# Mutating a minibinder against chloramphenicol acetyltransferase

The binder covers a largely helical patch of chloramphenicol acetyltransferase, where acidic and basic side chains surround an exposed methionine and tyrosine, with a loop at one end. The binder is 64 residues long and faces this surface with its first two helices and the loop between them. Every structure here is computed, and each verdict on binding comes from assessing those models, not from measurement.

Target sequence: MHEIDLDNLPRRKTYDWFNSFNNPTYGLTVKLDVTLLVEHTKKHNESFFINMLYIVVKALNSVDNLRMRFENNKPVLYDEINPAITVMTKNEIFENVRLINKDNYKEFYEMAKGRIDKAKYQDKLNNESYNSTASYNEYYITCLPWTDFISMTHPIPEDKSSQTVPRVCWGKYTENNGKYEISLNITVSHVFVDGYHLSKVFNNVQELLNDTTNVLK

Starting binder: SDDILFDAEELLNDPEFKGDPAEAREILRGYLDVAQRRAPEASPEDRPRYEEAIRRMEAMLAAN

Predicted structure:
């Protein structure tokens, strides 16, 4: 993590403009082709959620602007960001689960599977790693596997630091003409993220999805 | 690798985790499988912790 040098920031005027907003957040929802991912996941009897999560986090971390945060009223850039996810428990109550980003897919999958399975089994998290409200070095990620949505919004508190944390959600994938599609929403702060950067993330996600065999090994 | 060891120890020390229902057994088998693969390559500091975690998980699975 290091502080961003605002005096040499090319988009300083954009930064200042949106930093004056009470709520500078905006989002995009796009349709993605997940055919290869669905096929890979079924072939290997793996979790679609974990595989999609690995791909989305990898794409988000590939764009510097998605790793920018307010920390103690200072703009900072993290070298990489960890996912904080929601998990539905047996009692139909969701819980926050903190995960650790890993470049190695198998290491990420094993860690994520263990933490998710434990959270689904237990009604209460007793682990310090589950305190997501104190960390902005995260992407806030959820899933709506029951709905093929076309649009959505996220509840975002007024806290300036929290507003800089990207929120991510994907829906239920569906079959369409022999292919599988999914909606992916990413909501970001315009203080750090312009439409160009956000579009680059969506393109990177689709490129990784099209290279599933090499990415998930 | 330290994250799997840490998570396994947290599971084993959780008073609410009992290892009896089918789902609890699947969670336990998942951690055991990973720990068994990682223990031979663990650091000298971590290897005894892996071996103890493996022993505890095997005992819990055998009791059910």
């Amino acid at each position: 993590m290091h502080e961003i040098d605002l005096d040499n920031l090319p988009r300083r005027k954009t930064y200042d403009w949106f930093n004056s907003f009470n709520n500078p957040t905006y989002g995009l929802t796009v349709k993605l082709d997940v055919t290869l991912l669905v096929e890979h996941t079924k072939k290997h009897n793996e979790s679609f959620f974990i595989n999609m999560l690995y791909i989305v986090v990898k794409a988000l971390n590939s764009v510097d602007n998605l790793r920018m945060r307010f920390e103690n009223n200072k703009p900072v850039l993290y070298d990489e960001i960890n996912p904080a996810i929601t998990v539905m428990t047996k009692n139909e109550i969701f819980e926050n689960v903190r995960l650790i980003n890993k470049d190695n897919y198998k290491e990420f999958y094993e860690m994520a599977k263990g933490r998710i399975d434990k959270a689904k089994y237990q009604d209460k998290l007793n682990n310090e790693s589950y305190n997501s409200t104190a960390s902005y070095n995260e992407y806030y990620i959820t899933c709506l596997p029951w709905t093929d949505f076309i649009s959505m919004t996220h509840p975002i508190p007024e806290d300036k630091s929290s507003q800089t944390v990207p929120r991510v959600c994907w829906g239920k994938y569906t079959e369409n003409n022999g292919k599988y599609e999914i909606s992916l929403n990413i909501t970001v702060s315009h203080v750090f993220v312009d439409g160009y950067h956000l579009s680059k993330v969506f393109n990177n996600v689709q490129e990784l999805l099209n290279d599933t065999t090499n990415v998930l090994k | 690798s330290d994250d799997i060891l840490f998570d396994a120890e947290e599971l084993l020390n959780d008073p609410e985790f009992k290892g009896d229902p089918a789902e609890a057994r699947e969670i336990l088998r998942g951690y055991l499988d990973v720990a068994q693969r990682r223990a031979p390559e663990a650091s000298p500091e971590d290897r005894p912790r892996y071996e103890e975690a493996i022993r505890r998980m095997e005992a819990m699975l055998a009791a059910n």

Each step mutates the baseline, the best design so far. All mutations are in the binder.

## Step 1: V34I

What does V34I, in the second helix, do?

Prediction: The variant scores level with the baseline, which stays. Like valine, isoleucine rests against the target's E110, and its extra carbon finds no new partner.

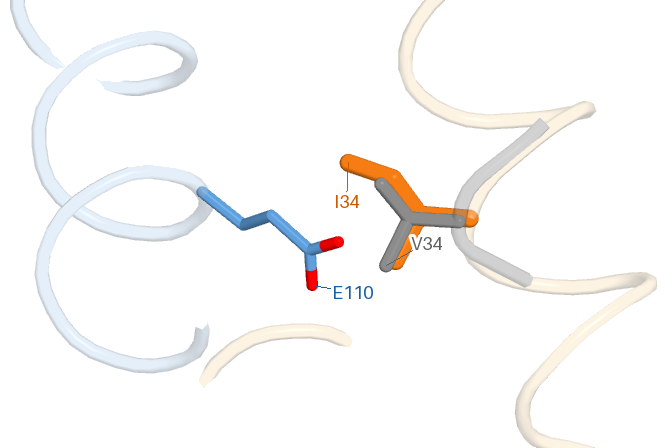
V34I beside target E110, with the old side chain gray, the new one orange and target residues blue. Only one of the repeated predictions is pictured each time, with dashes for its possible hydrogen bonds; the text goes by what most predictions agree on, which may be fewer bonds.

## Step 2: D3N, E10R, L11M

How does the first helix take D3N, E10R and L11M?

Prediction: The modelled interface deteriorates sharply, and no reliable pose emerges. In the baseline, D3 forms a salt bridge with target K102 and touches M111, while L11 lies against target K118 and E10 only grazes it. Removing acids and adding arginine near these lysines may be unfavorable, but the effects cannot be separated.

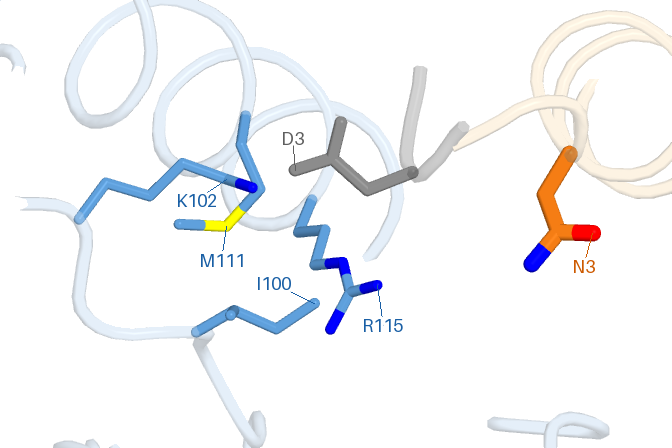
D3N with target I100, K102, M111 and R115.

## Step 3: P21E

What follows from P21E, in the connecting loop?

Prediction: This mutation is expected to help, and it joins the baseline. Proline only leans on target Y121. Glutamate keeps that contact and adds a hydrogen bond to the tyrosine, which plausibly accounts for the gain.

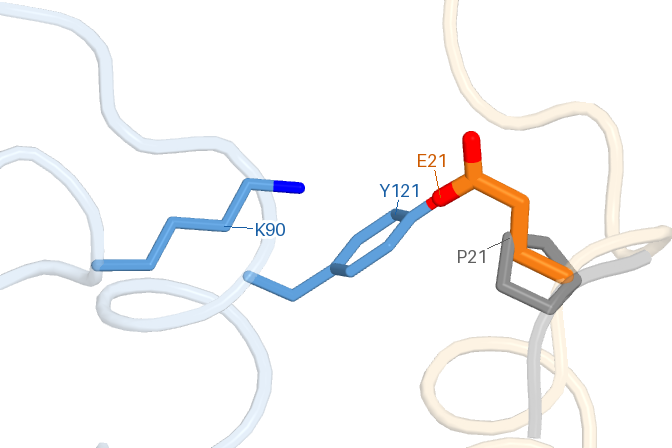
P21E with target K90 and Y121.

## Step 4: E16L, G30Y, V34I

How do E16L, G30Y and V34I fare together?

Prediction: They score far below the baseline, with the binder's placement left uncertain. Beforehand, loop residue E16 just brushes target K124, G30 has no lasting contact, and V34 meets target E110. Positions 30 and 34 are one helical turn apart, so enlarging both might crowd them, though no single cause is isolated.

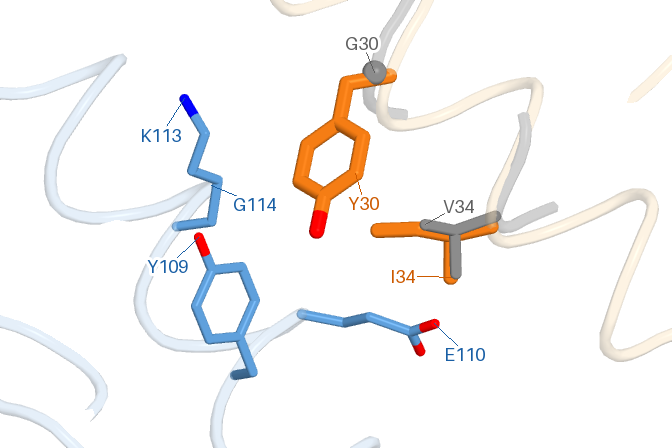
G30Y and V34I with target Y109, E110, K113 and G114.

## Step 5: D3V, L11I, D33E

What is the effect of D3V, L11I and D33E?

Prediction: The set is predicted to diminish binding greatly, and the model cannot settle on a pose. Valine cannot keep D3's salt bridge to target K102, isoleucine reshapes the side chain against target K118, and D33 has no regular partner to lose. These contacts do not reveal which mutation matters.

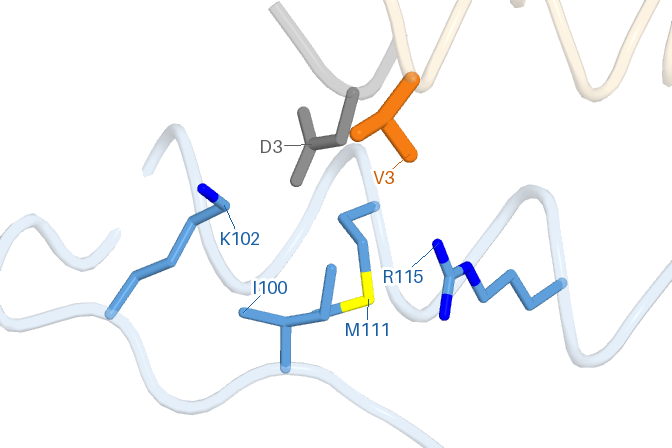
D3V with target I100, K102, M111 and R115.

## Step 6: L11I, E16L, V34I

What happens with L11I, E16L and V34I?

Prediction: The combination is expected to hurt badly, leaving no dependable complex. L11 and V34 lie against target K118 and E110, respectively, and both stay hydrophobic, while E16 is marginal to the interface. The contacts offer little explanation for so large a drop.

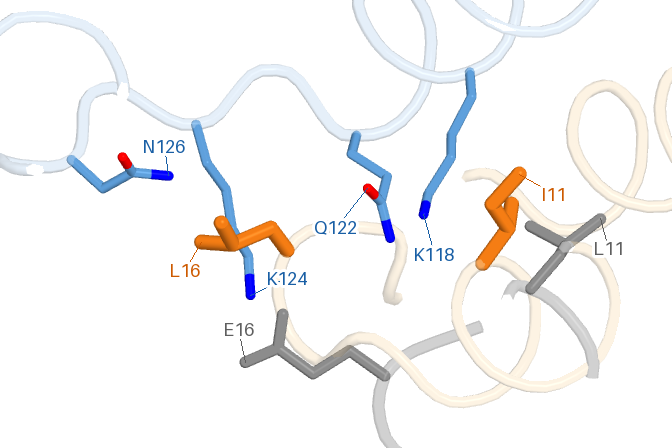
E16L and L11I with target K118, Q122, K124 and N126.

## Step 7: E23I, Y31Q, R37H

How does the second helix respond to E23I, Y31Q and R37H?

Prediction: The modelled interface deteriorates severely and loses its defined pose. In the baseline, E23 touches target Y121, Y31 covers target G114, and R37 pairs with target E110. Glutamine lacks a ring to lay over the glycine, and histidine is shorter than arginine and mostly uncharged. Either loss could contribute, as could E23I.

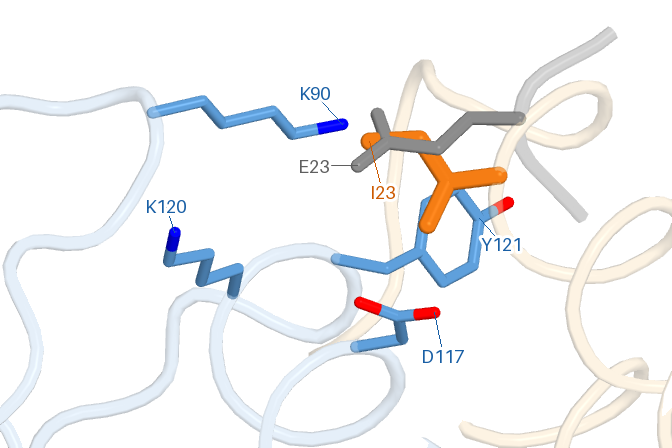
E23I with target K90, D117, K120 and Y121.

## Step 8: D3E, E21D, D33S, V34I

Where do D3E, E21D, D33S and V34I leave the design?

Prediction: The modelled interface holds about steady, so the baseline is kept. E3 retains the links to target K102 and M111 and also reaches I100. D21 still hydrogen bonds to target Y121, S33 stays out of contact, and I34 meets target E110. Binder E23 picks up a salt bridge with target K90, without a net benefit.

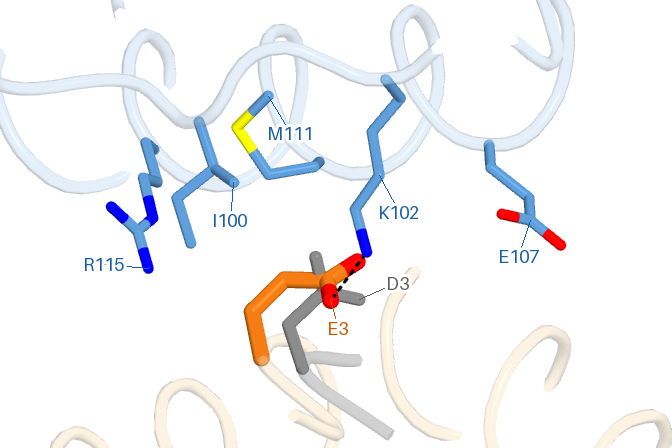
D3E with target I100, K102, E107, M111 and R115.

## Step 9: D7E, L11G, F17L, E21Y

What comes of D7E, L11G, F17L and E21Y?

Prediction: This variant scores well below the baseline and cannot be placed with confidence. Each mutation alters a contact: D7's salt bridge to target R115, L11's packing on target K118, and the hold of F17 and E21 on target Y121. Glycine removes a side chain and tends to loosen helices, making it one suspect among several.

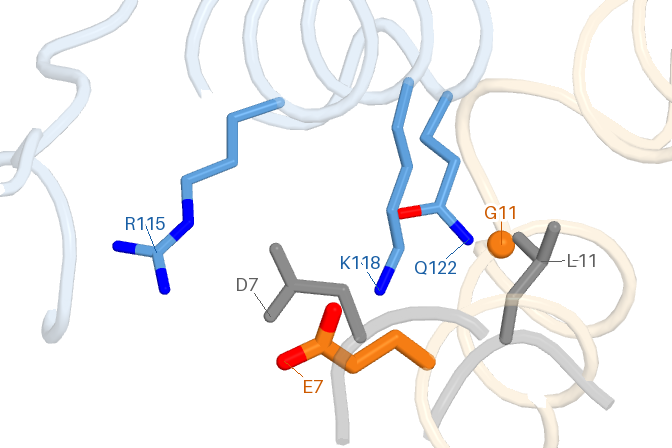
D7E and L11G with target R115, K118 and Q122.

## Step 10: L11I, E16L, E26K, G30Y

How does the design fare with L11I, E16L, E26K and G30Y?

Prediction: The group is predicted to boost binding and becomes the baseline. Where glycine made no stable contact, Y30 lies over target K113 and G114 and hydrogen bonds to the backbone of E110. I11 keeps the contact with target K118, while L16 and K26 have no consistent partners. Y30 is the likeliest contributor, although it is not tested alone. Three of these mutations appear in earlier rejected sets, so context evidently matters.

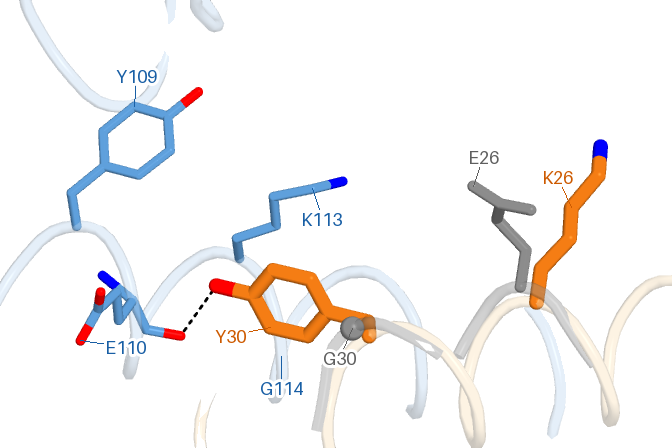
G30Y and E26K with target Y109, E110, K113 and G114.

## Step 11: V34I

What does V34I do on this baseline?

Prediction: It is expected to hurt greatly, as the pose in which V34 meets target E110 is no longer reliable. Isoleucine is tolerated in steps 1 and 8, both with G30, so it may now crowd Y30. That would also fit step 4, but not explain step 6, which lacks the tyrosine.

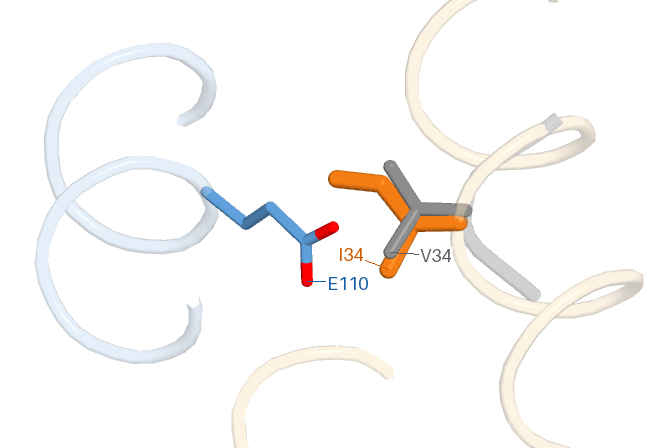
V34I beside target E110.

## Step 12: I11D, D14S, E23V, I27N

What results from I11D, D14S, E23V and I27N?

Prediction: They are predicted to diminish binding steeply, with no convincing pose remaining. In the baseline, I11 sits against target K118 and I27 against target D117 and Y121, so polar replacements probably weaken the hydrophobic packing. D14's hydrogen bond to target Q122 and E23's contact with Y121 are also at stake.

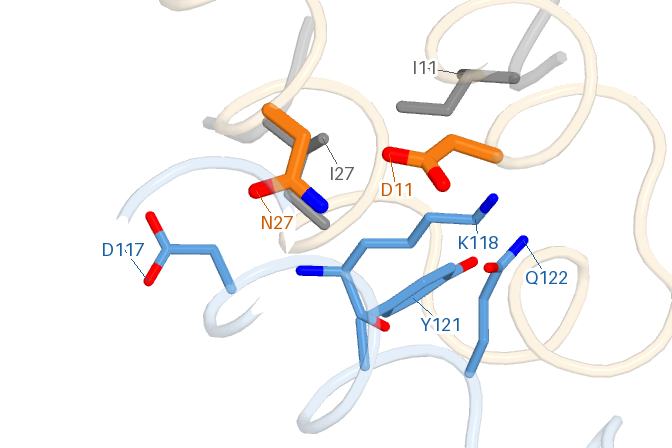
I27N and I11D with target D117, K118, Y121 and Q122.

## Step 13: D3V, D20P, Q36R

How do D3V, D20P and Q36R change the picture?

Prediction: The modelled interface improves, and all three enter the baseline. V3 trades the salt bridge and the touch on target M111 for nonpolar contact with target I100 and K102. Positions 20 and 36 remain out of contact, though proline may stiffen the loop. Elsewhere, binder I4 regains target M111, F17 reaches target K118, and R38 adds a salt bridge to target E107. The credit cannot be divided, but the salt bridge at position 3 appears dispensable.

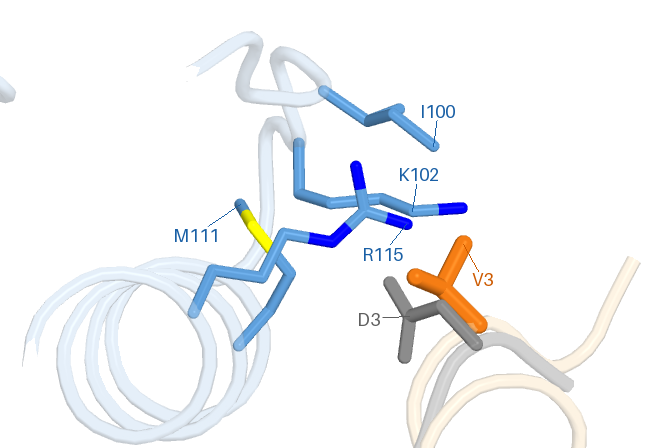
D3V with target I100, K102, M111 and R115.

## Step 14: Y30I

What happens when Y30I is made alone?

Prediction: The variant scores far below the baseline and has no trustworthy pose. Isoleucine cannot reproduce tyrosine's hydrogen bond to the target's E110 backbone, and its branched shape probably fits less well over K113 and G114. Hydrophobicity alone seems insufficient here.

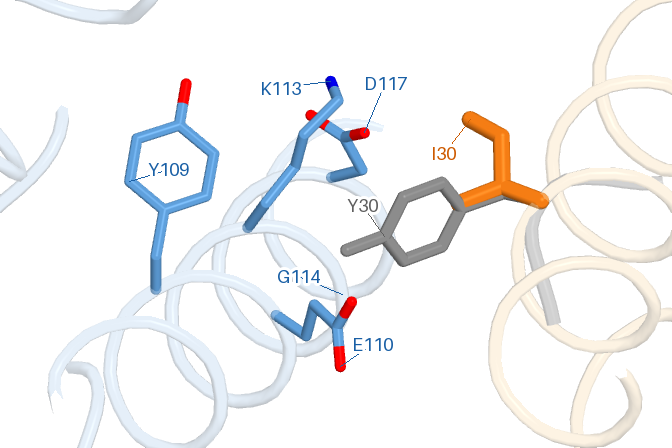
Y30I with target Y109, E110, K113, G114 and D117.

## Step 15: R38K

What is the effect of R38K, in the second helix?

Prediction: This mutation is expected to hurt substantially, and the binder's position becomes uncertain. R38 bridges target E107 and E110. Lysine keeps the charge, but its single amino group is probably less able to span both acids than arginine's broad guanidinium.

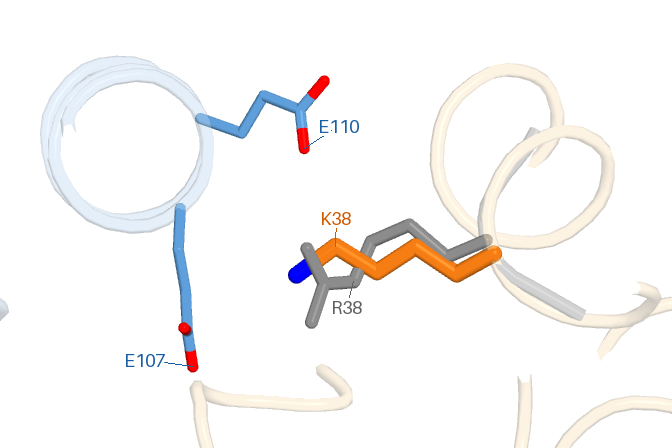
R38K with target E107 and E110.

## The final design and what the target favors

The best design comes from step 13. It scores far above the start, has a confidently modelled interface, and carries D3V, L11I, E16L, D20P, P21E, E26K, G30Y and Q36R.

Final binder: SDVILFDAEEILNDPLFKGPEAEARKILRYYLDVARRRAPEASPEDRPRYEEAIRRMEAMLAAN

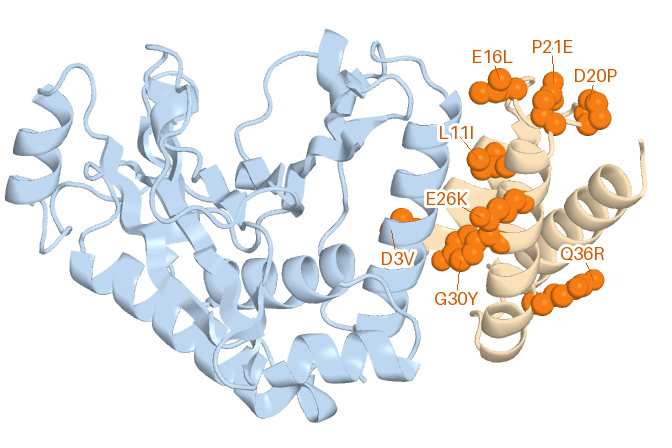
The final complex, with the target pale blue, the binder pale orange and side chains that differ from the start as orange spheres.

The predictions favor a second helix with tyrosine at 30, valine at 34 and arginine at 38, gathered around the target's E107, E110, K113 and G114. Single mutations support each choice in the later baselines. Binder Y31 over target G114 and R37 paired with target E110 also look worth keeping, though they are only mutated in a group.

At the other end, target Y121 is surrounded by binder L16, F17, E23, A24 and I27, suggesting a need for mostly nonpolar cover. Glutamate is favored over proline at 21, although its hydrogen bond is not among the final contacts. Along the first helix, the models support hydrophobic residues at 4 and 11 against target M111 and K118, and aspartate at 7 facing target R115. Position 3 can take an acid or valine, depending on context.

The predictions argue against isoleucine at 30, isoleucine at 34 alongside Y30, and lysine at 38. Less directly, they discourage stripping the hydrophobic side chains from 11 and 27.